# Side-chain preferences at a nanobody interface with thioredoxin

The target is thioredoxin from a Betaproteobacteria bacterium: MLIRCPHCKIKNRIPEDRLDEALQCGRCHQTIFEGAVVDLSESEWADIANHSNRLMVIDFWAEWCGPCKTMAPQFEIVASQLPAIRFAKINTDLAPNLSSTLAIRSIPTLLLWKNGRELDRRAGAMPASALRAWLERHGSDRS

The starting nanobody, numbered sequentially rather than by an antibody scheme, is: QVQLQESGGGLVQPGGSLRLSCAASGTAVSIANLGWYRQAPGKERELVASIYVDGPIIYAESVEGRFTISRDNVKNTLYLQMNSLKPEDTAMYYCRDLESFSWGQGTQVTVSS

Every structure and binding outcome described here is a computed prediction, and none has been measured.

## CDR3 and CDR1 near target W64 and P96

The first variant carries E99L in the binder's CDR3, where the glutamate rests against W64, a tryptophan in a target loop. The mutation is predicted to destabilize the complex severely. With leucine, the nanobody has no reliable placement on the target, which suggests that hydrophobicity alone does not satisfy this position, despite its aromatic neighbour. The starting sequence remains the working design.

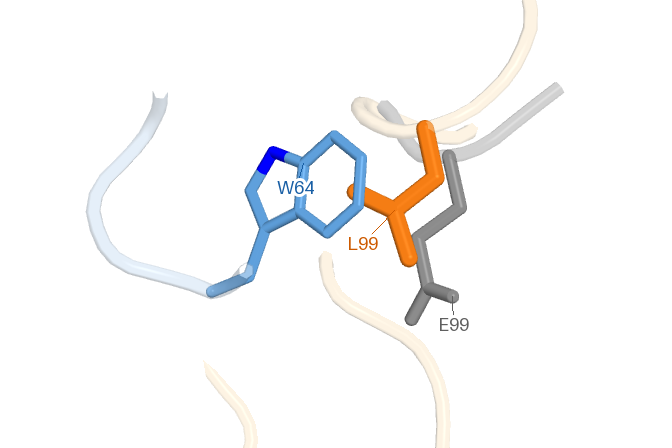
E99L is overlaid on the earlier design's pose beside target W64, with the old side chain in gray, the new one in orange and the target in blue. Here and below, any dashes link polar atoms that lie close in one sampled model; the text goes by what most predictions agree on, which may be fewer bonds.

E99A trims the same glutamate to a methyl group, removing most of the side chain that meets target W64. This too is expected to hurt badly. The binding geometry is again uncertain, perhaps because alanine offers neither the reach of glutamate nor its charged, water-compatible tip.

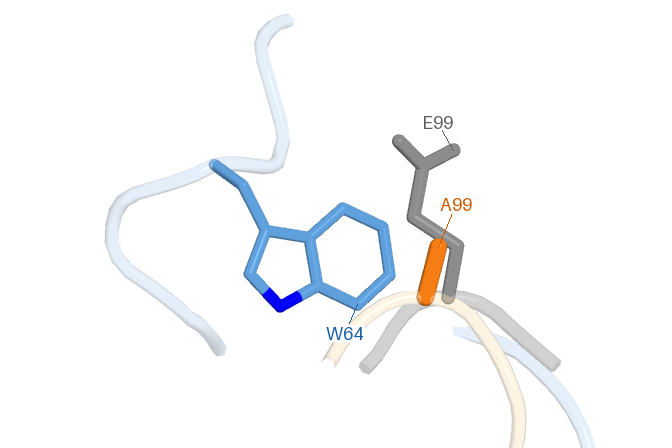
The binder mutation E99A is shown next to target W64.

At the base of CDR3, R96H replaces an arginine that only grazes target T92 and P96. The mutation is predicted to stabilize the complex, and it enters the working design. Histidine makes no persistent contact with the target, so direct interactions do not explain the gain. A shorter, mostly neutral residue may let the rest of CDR3 settle more favorably.

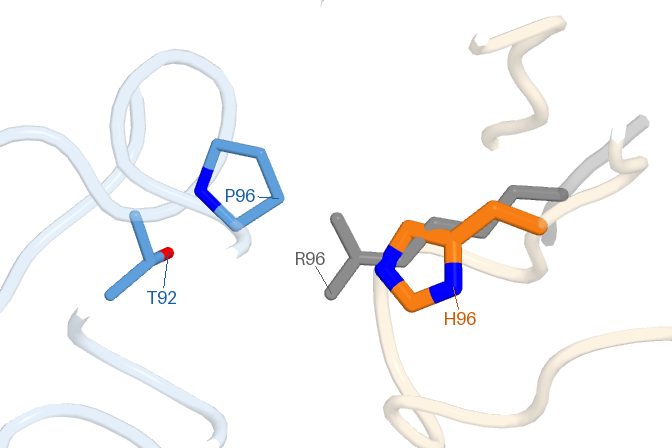
Binder R96H appears with target T92 and P96.

In CDR1, N33W puts a tryptophan in place of the small asparagine lying against target W64. A large destabilization is predicted, and the asparagine stays. No dependable arrangement of the two chains emerges. Although two tryptophans can stack, there may be too little room here for a second indole.

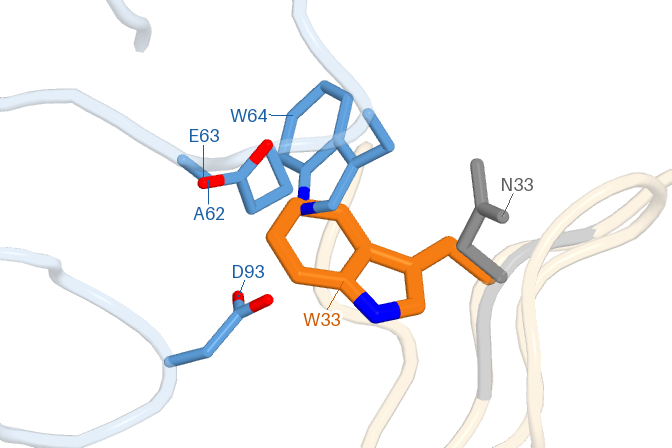
N33W is superimposed on the earlier design's pose near target A62, E63, W64 and D93.

## CDR3 against the target loop around R105

Binder F101 lies against target T92, I104, R105 and S106 in the working design, and F101M exchanges its ring for a flexible thioether chain. The exchange is expected to hurt considerably and is not kept. Methionine retains only the contact with target R105, suggesting that a broad, flat ring is needed to span the gap between that loop and the helical T92.

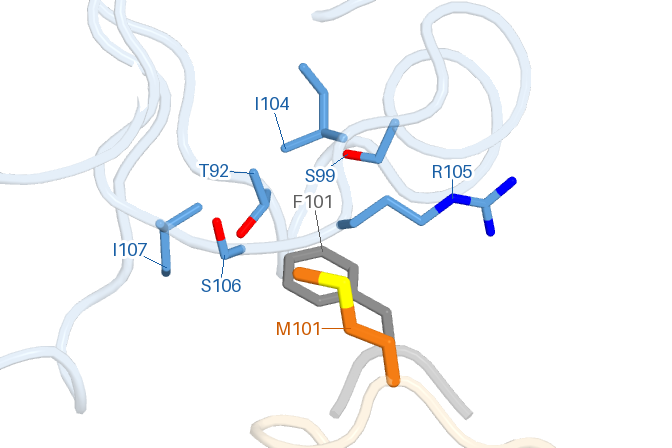
F101M is shown among target T92, S99, I104, R105, S106 and I107.

F101Y preserves the ring that meets target T92, I104, R105 and S106, and adds a hydroxyl at its tip. Small as it is, the addition is predicted to destabilize the complex greatly. The variant cannot be positioned with confidence. One plausible reading is that the ring fits closely, leaving a hydroxyl without space or a hydrogen-bond partner.

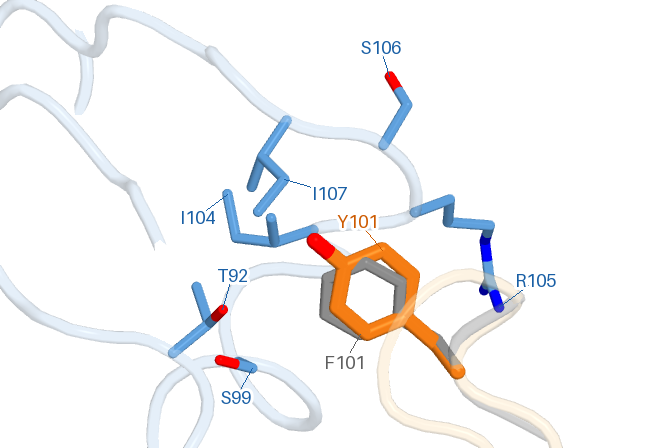
F101Y is laid onto the earlier design's pose with target T92, S99 and I104 through I107.

## The binder residues surrounding target W64

E99Y offers target W64 an aromatic neighbour in place of the binder glutamate that touches it. The variant is expected to hurt substantially, so the working design still carries only R96H. The prediction settles on no clear binding mode. A rigid ring may be a poor substitute for a flexible chain that can turn its charged end toward water.

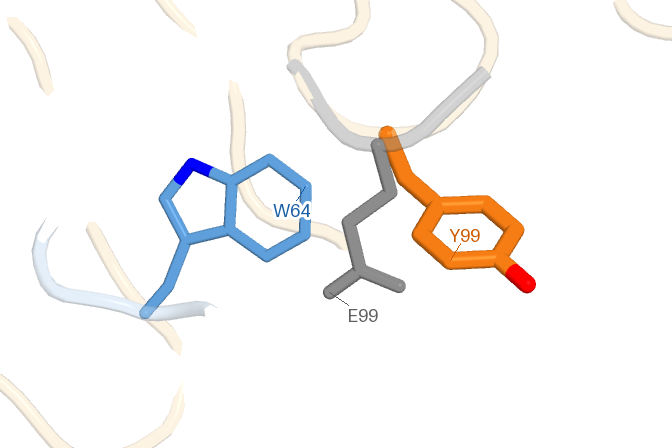
Binder E99Y is drawn alongside target W64.

N33P replaces the CDR1 asparagine beside target W64 with proline. This mutation is expected to help, and it joins R96H in the working design. Proline keeps the contact with the tryptophan. Its compact ring often sits well on aromatic faces, and its restricted backbone may also hold CDR1 in a suitable shape.

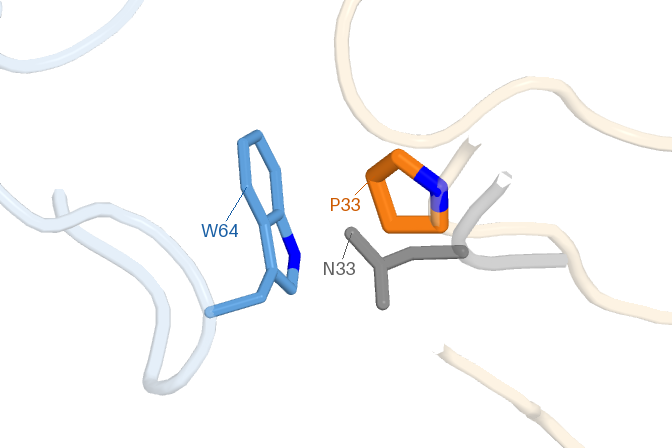
The CDR1 mutation N33P is shown with target W64.

E99R reverses the charge of the CDR3 glutamate that leans on target W64. The prediction is a more stable complex, and the mutation is carried forward with R96H and N33P. Arginine also lies against the tryptophan, where its guanidinium group could form a cation–π interaction. Since glutamate and arginine both fare much better than leucine, alanine or tyrosine, the position seems to prefer a long, flexible, charged side chain, with the positive one ahead.

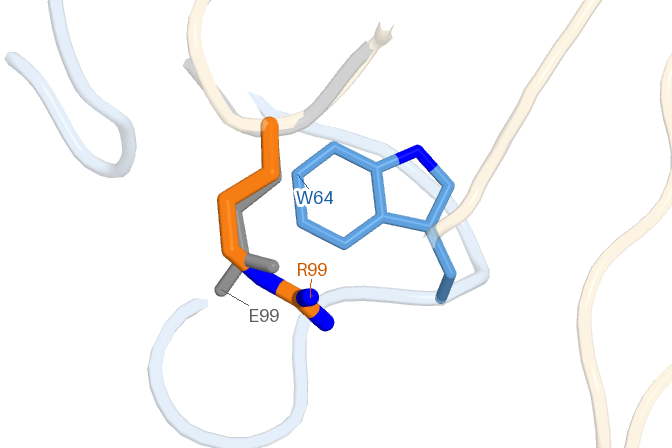
The CDR3 mutation E99R is shown with target W64.

## CDR2 and the CDR3 aromatic contact

In CDR2, Y52E substitutes glutamate for a tyrosine that also flanks target W64. It is predicted to destabilize the complex strongly and is set aside. Glutamate still reaches the tryptophan, but it brings a negative charge close to target D93, and elsewhere binder F101 loses contact with target S99. Repulsion between the carboxylates probably adds to the cost of losing the aromatic ring.

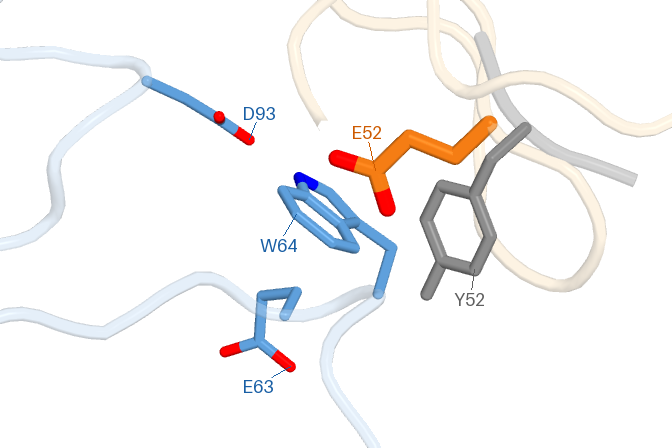
Binder Y52E appears beside target E63, W64 and D93.

F101S removes the binder ring that by now touches target T92, S99, I104, R105, S106 and I107, leaving a small polar side chain. A steep loss of predicted stability follows. The nanobody has no well-defined position, presumably because serine cannot cover the surface that phenylalanine occupies.

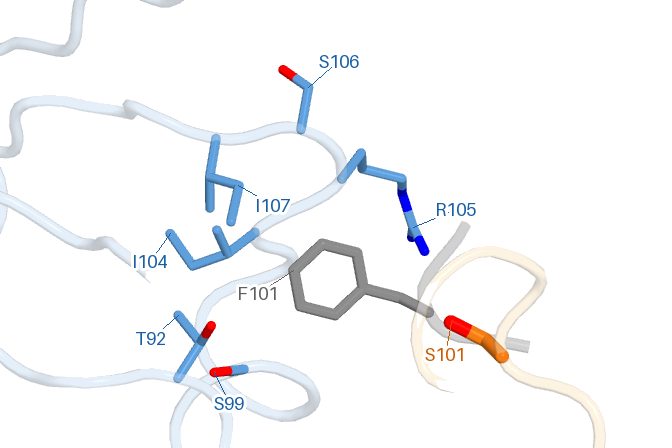
F101S is drawn with target T92, S99 and I104 through I107.

I58T makes a CDR2 residue more polar at a site with no lasting target contact. Predicted stability is essentially unchanged, and the working design keeps isoleucine. Threonine likewise forms no steady contact, which probably explains the tolerance. Binder Y52 gains a hydrogen bond to target D93 in this variant, without evident overall benefit.

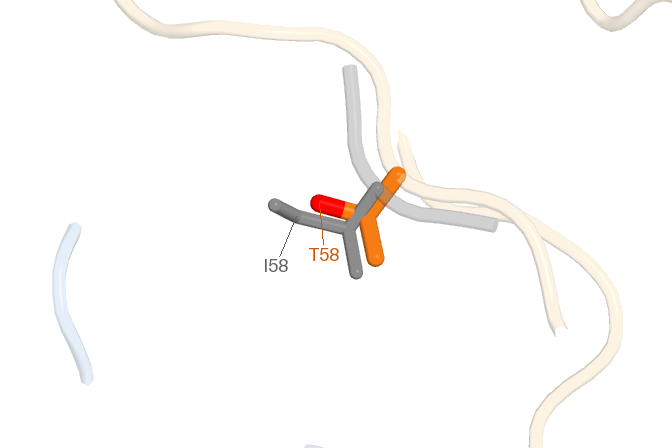
Binder I58T is shown with no target residue near enough to be drawn.

F101R places a long, cationic side chain where phenylalanine bridges target T92, S99 and the loop from I104 to I107. It is expected to hurt severely. No trustworthy bound arrangement is found. Size alone appears insufficient here, and a positive charge may be costly to bury, particularly beside target R105.

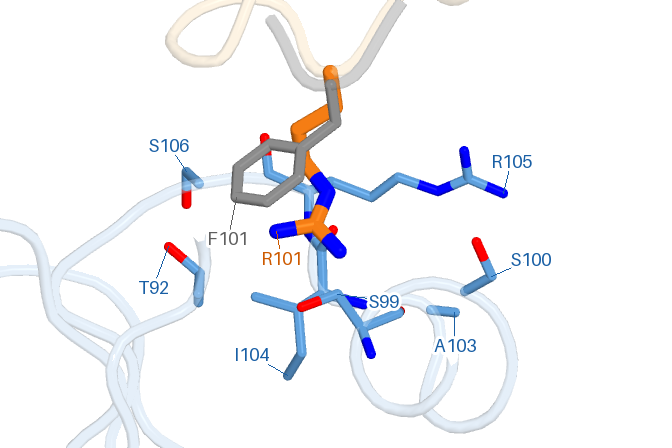
F101R is overlaid on the earlier design's pose among target T92, S99, S100 and A103 through S106.

## The surface formed by target W64 and D93

P33D exchanges the CDR1 proline resting on target W64 for aspartate. The complex is predicted to be far less stable, so proline is retained. The variant's contacts cannot be read with confidence. Because the similarly sized asparagine is tolerated, charge is a likelier cause than bulk, especially with the acidic target residues E63 and D93 in the vicinity.

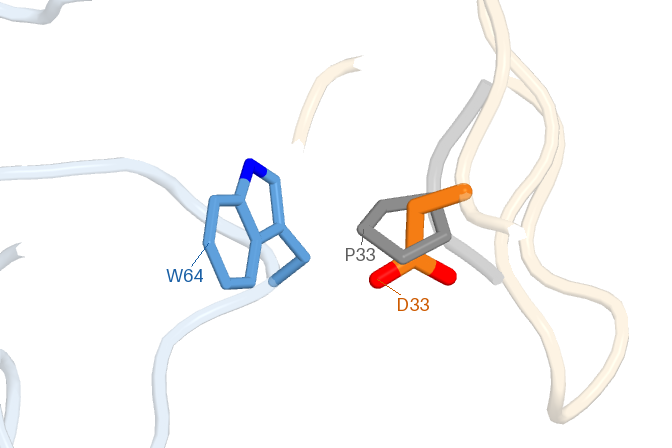
Binder P33D is shown next to target W64.

Binder L98 in CDR3 touches both target W64 and D93, and L98I moves its branch point one carbon closer to the backbone. Even this conservative mutation is expected to hurt greatly, and leucine stays. The prediction gives no secure placement for the nanobody. As the two residues match in size and are both hydrophobic, the loss probably reflects side-chain shape or an effect of β-branching on the loop.

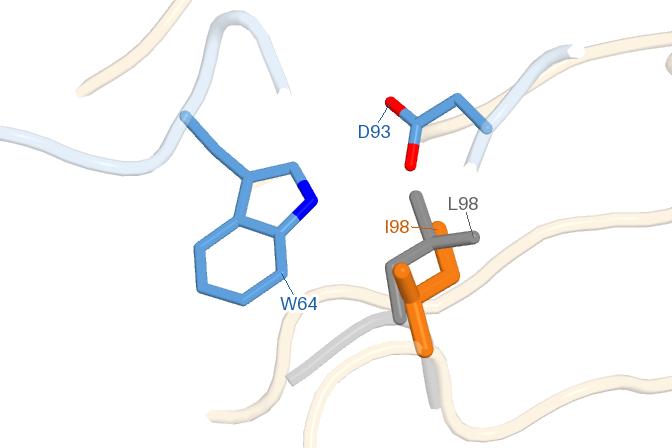
Binder L98I appears with target W64 and D93.

Y52I replaces the CDR2 tyrosine against target W64 with a branched aliphatic residue. The mutation is predicted to destabilize the complex markedly. Isoleucine only brushes the tryptophan, and a new hydrogen bond between binder E44 and target N97 does not compensate. The shorter side chain apparently lacks the reach and flat surface of tyrosine.

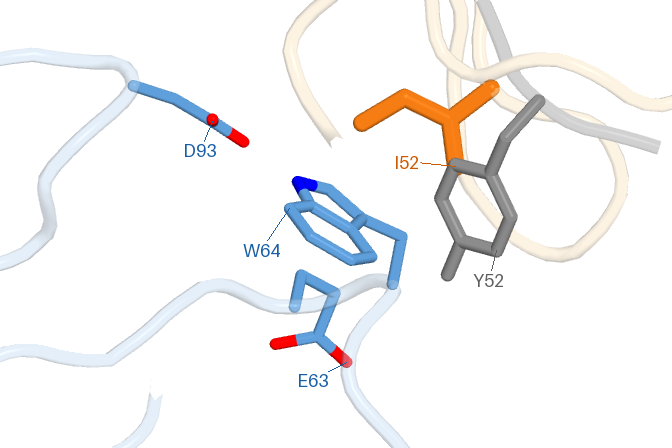
Y52I is drawn near target E63, W64 and D93.

L98F introduces an aromatic ring where the binder leucine meets target W64 and D93. Predicted stability falls sharply, and the mutation is dropped. The bound geometry is unresolved, but together with L98I the result suggests a space fitted to leucine that accepts neither different branching nor extra bulk.

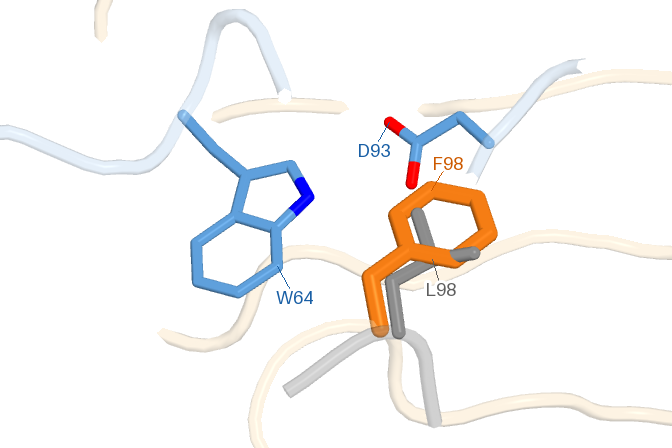
Binder L98F is shown beside target W64 and D93.

Y52L puts leucine in place of the CDR2 tyrosine that borders target W64. It is expected to hurt badly, leaving the working design unchanged. No convincing binding mode is obtained. With glutamate, isoleucine and leucine all faring poorly, the tyrosine ring is the likely requirement, although these variants do not separate its role from that of the hydroxyl.

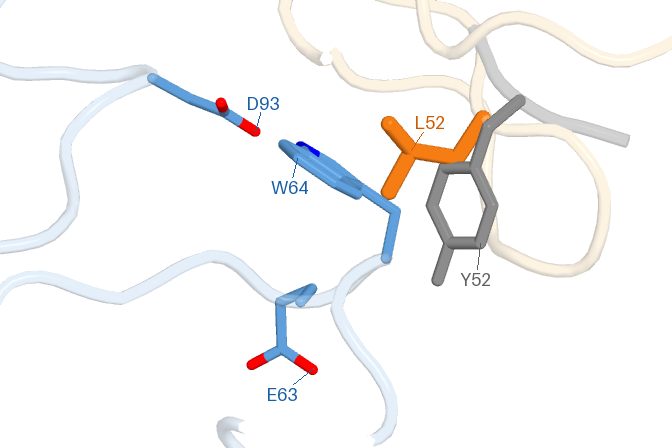
Y52L is superimposed on the earlier design's pose near target E63, W64 and D93.

## The interface as a whole

The best design combines R96H, N33P and E99R. Its interface is modelled with confidence, and its complex is predicted to be far more stable than that of the starting nanobody.

Its sequence is: QVQLQESGGGLVQPGGSLRLSCAASGTAVSIAPLGWYRQAPGKERELVASIYVDGPIIYAESVEGRFTISRDNVKNTLYLQMNSLKPEDTAMYYCHDLRSFSWGQGTQVTVSS

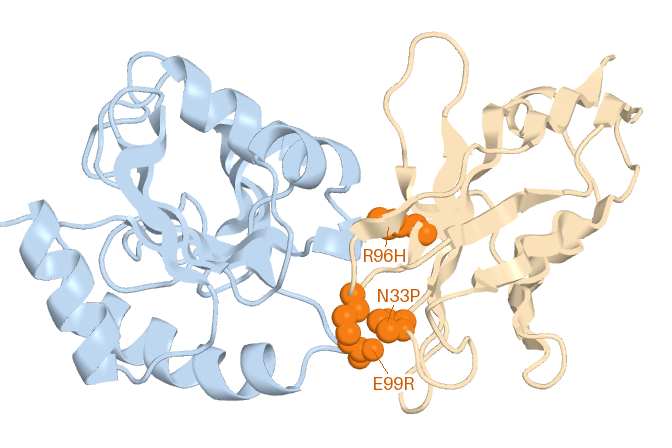
The whole final complex is shown with the target in pale blue, the binder in pale orange and the side chains that differ from the start as orange spheres.

The predictions favor a binder that surrounds target W64 with closely fitted side chains: a compact proline at position 33, tyrosine at 52, leucine at 98 and a long, charged residue at 99, preferably arginine. They also favor phenylalanine at binder position 101, spanning target T92, S99 and the loop from I104 to I107. Histidine is preferred to arginine at binder position 96, apparently for indirect reasons, while position 58 accepts isoleucine or threonine.

The nanobody framework completes the modelled interface along the target's helical residues. Binder Y37 hydrogen-bonds to the backbone of target D93 and, with binder W103, rests on target P96, while binder L47 meets target L94. Target N97 touches binder E44 and forms a backbone hydrogen bond with binder R45. None of these framework positions is varied, so their individual importance is unknown, as is the cost of having binder E44 near the like-charged target E42.

The predictions disfavor acidic residues at binder positions 33 and 52, a bulky tryptophan at 33, aliphatic replacements at 52, and small or hydrophobic residues at 99. They also disfavor every tested replacement of L98 and F101, including changes as modest as L98I and F101Y. At these contacts, the target appears to demand a particular side-chain shape as well as the appropriate chemistry.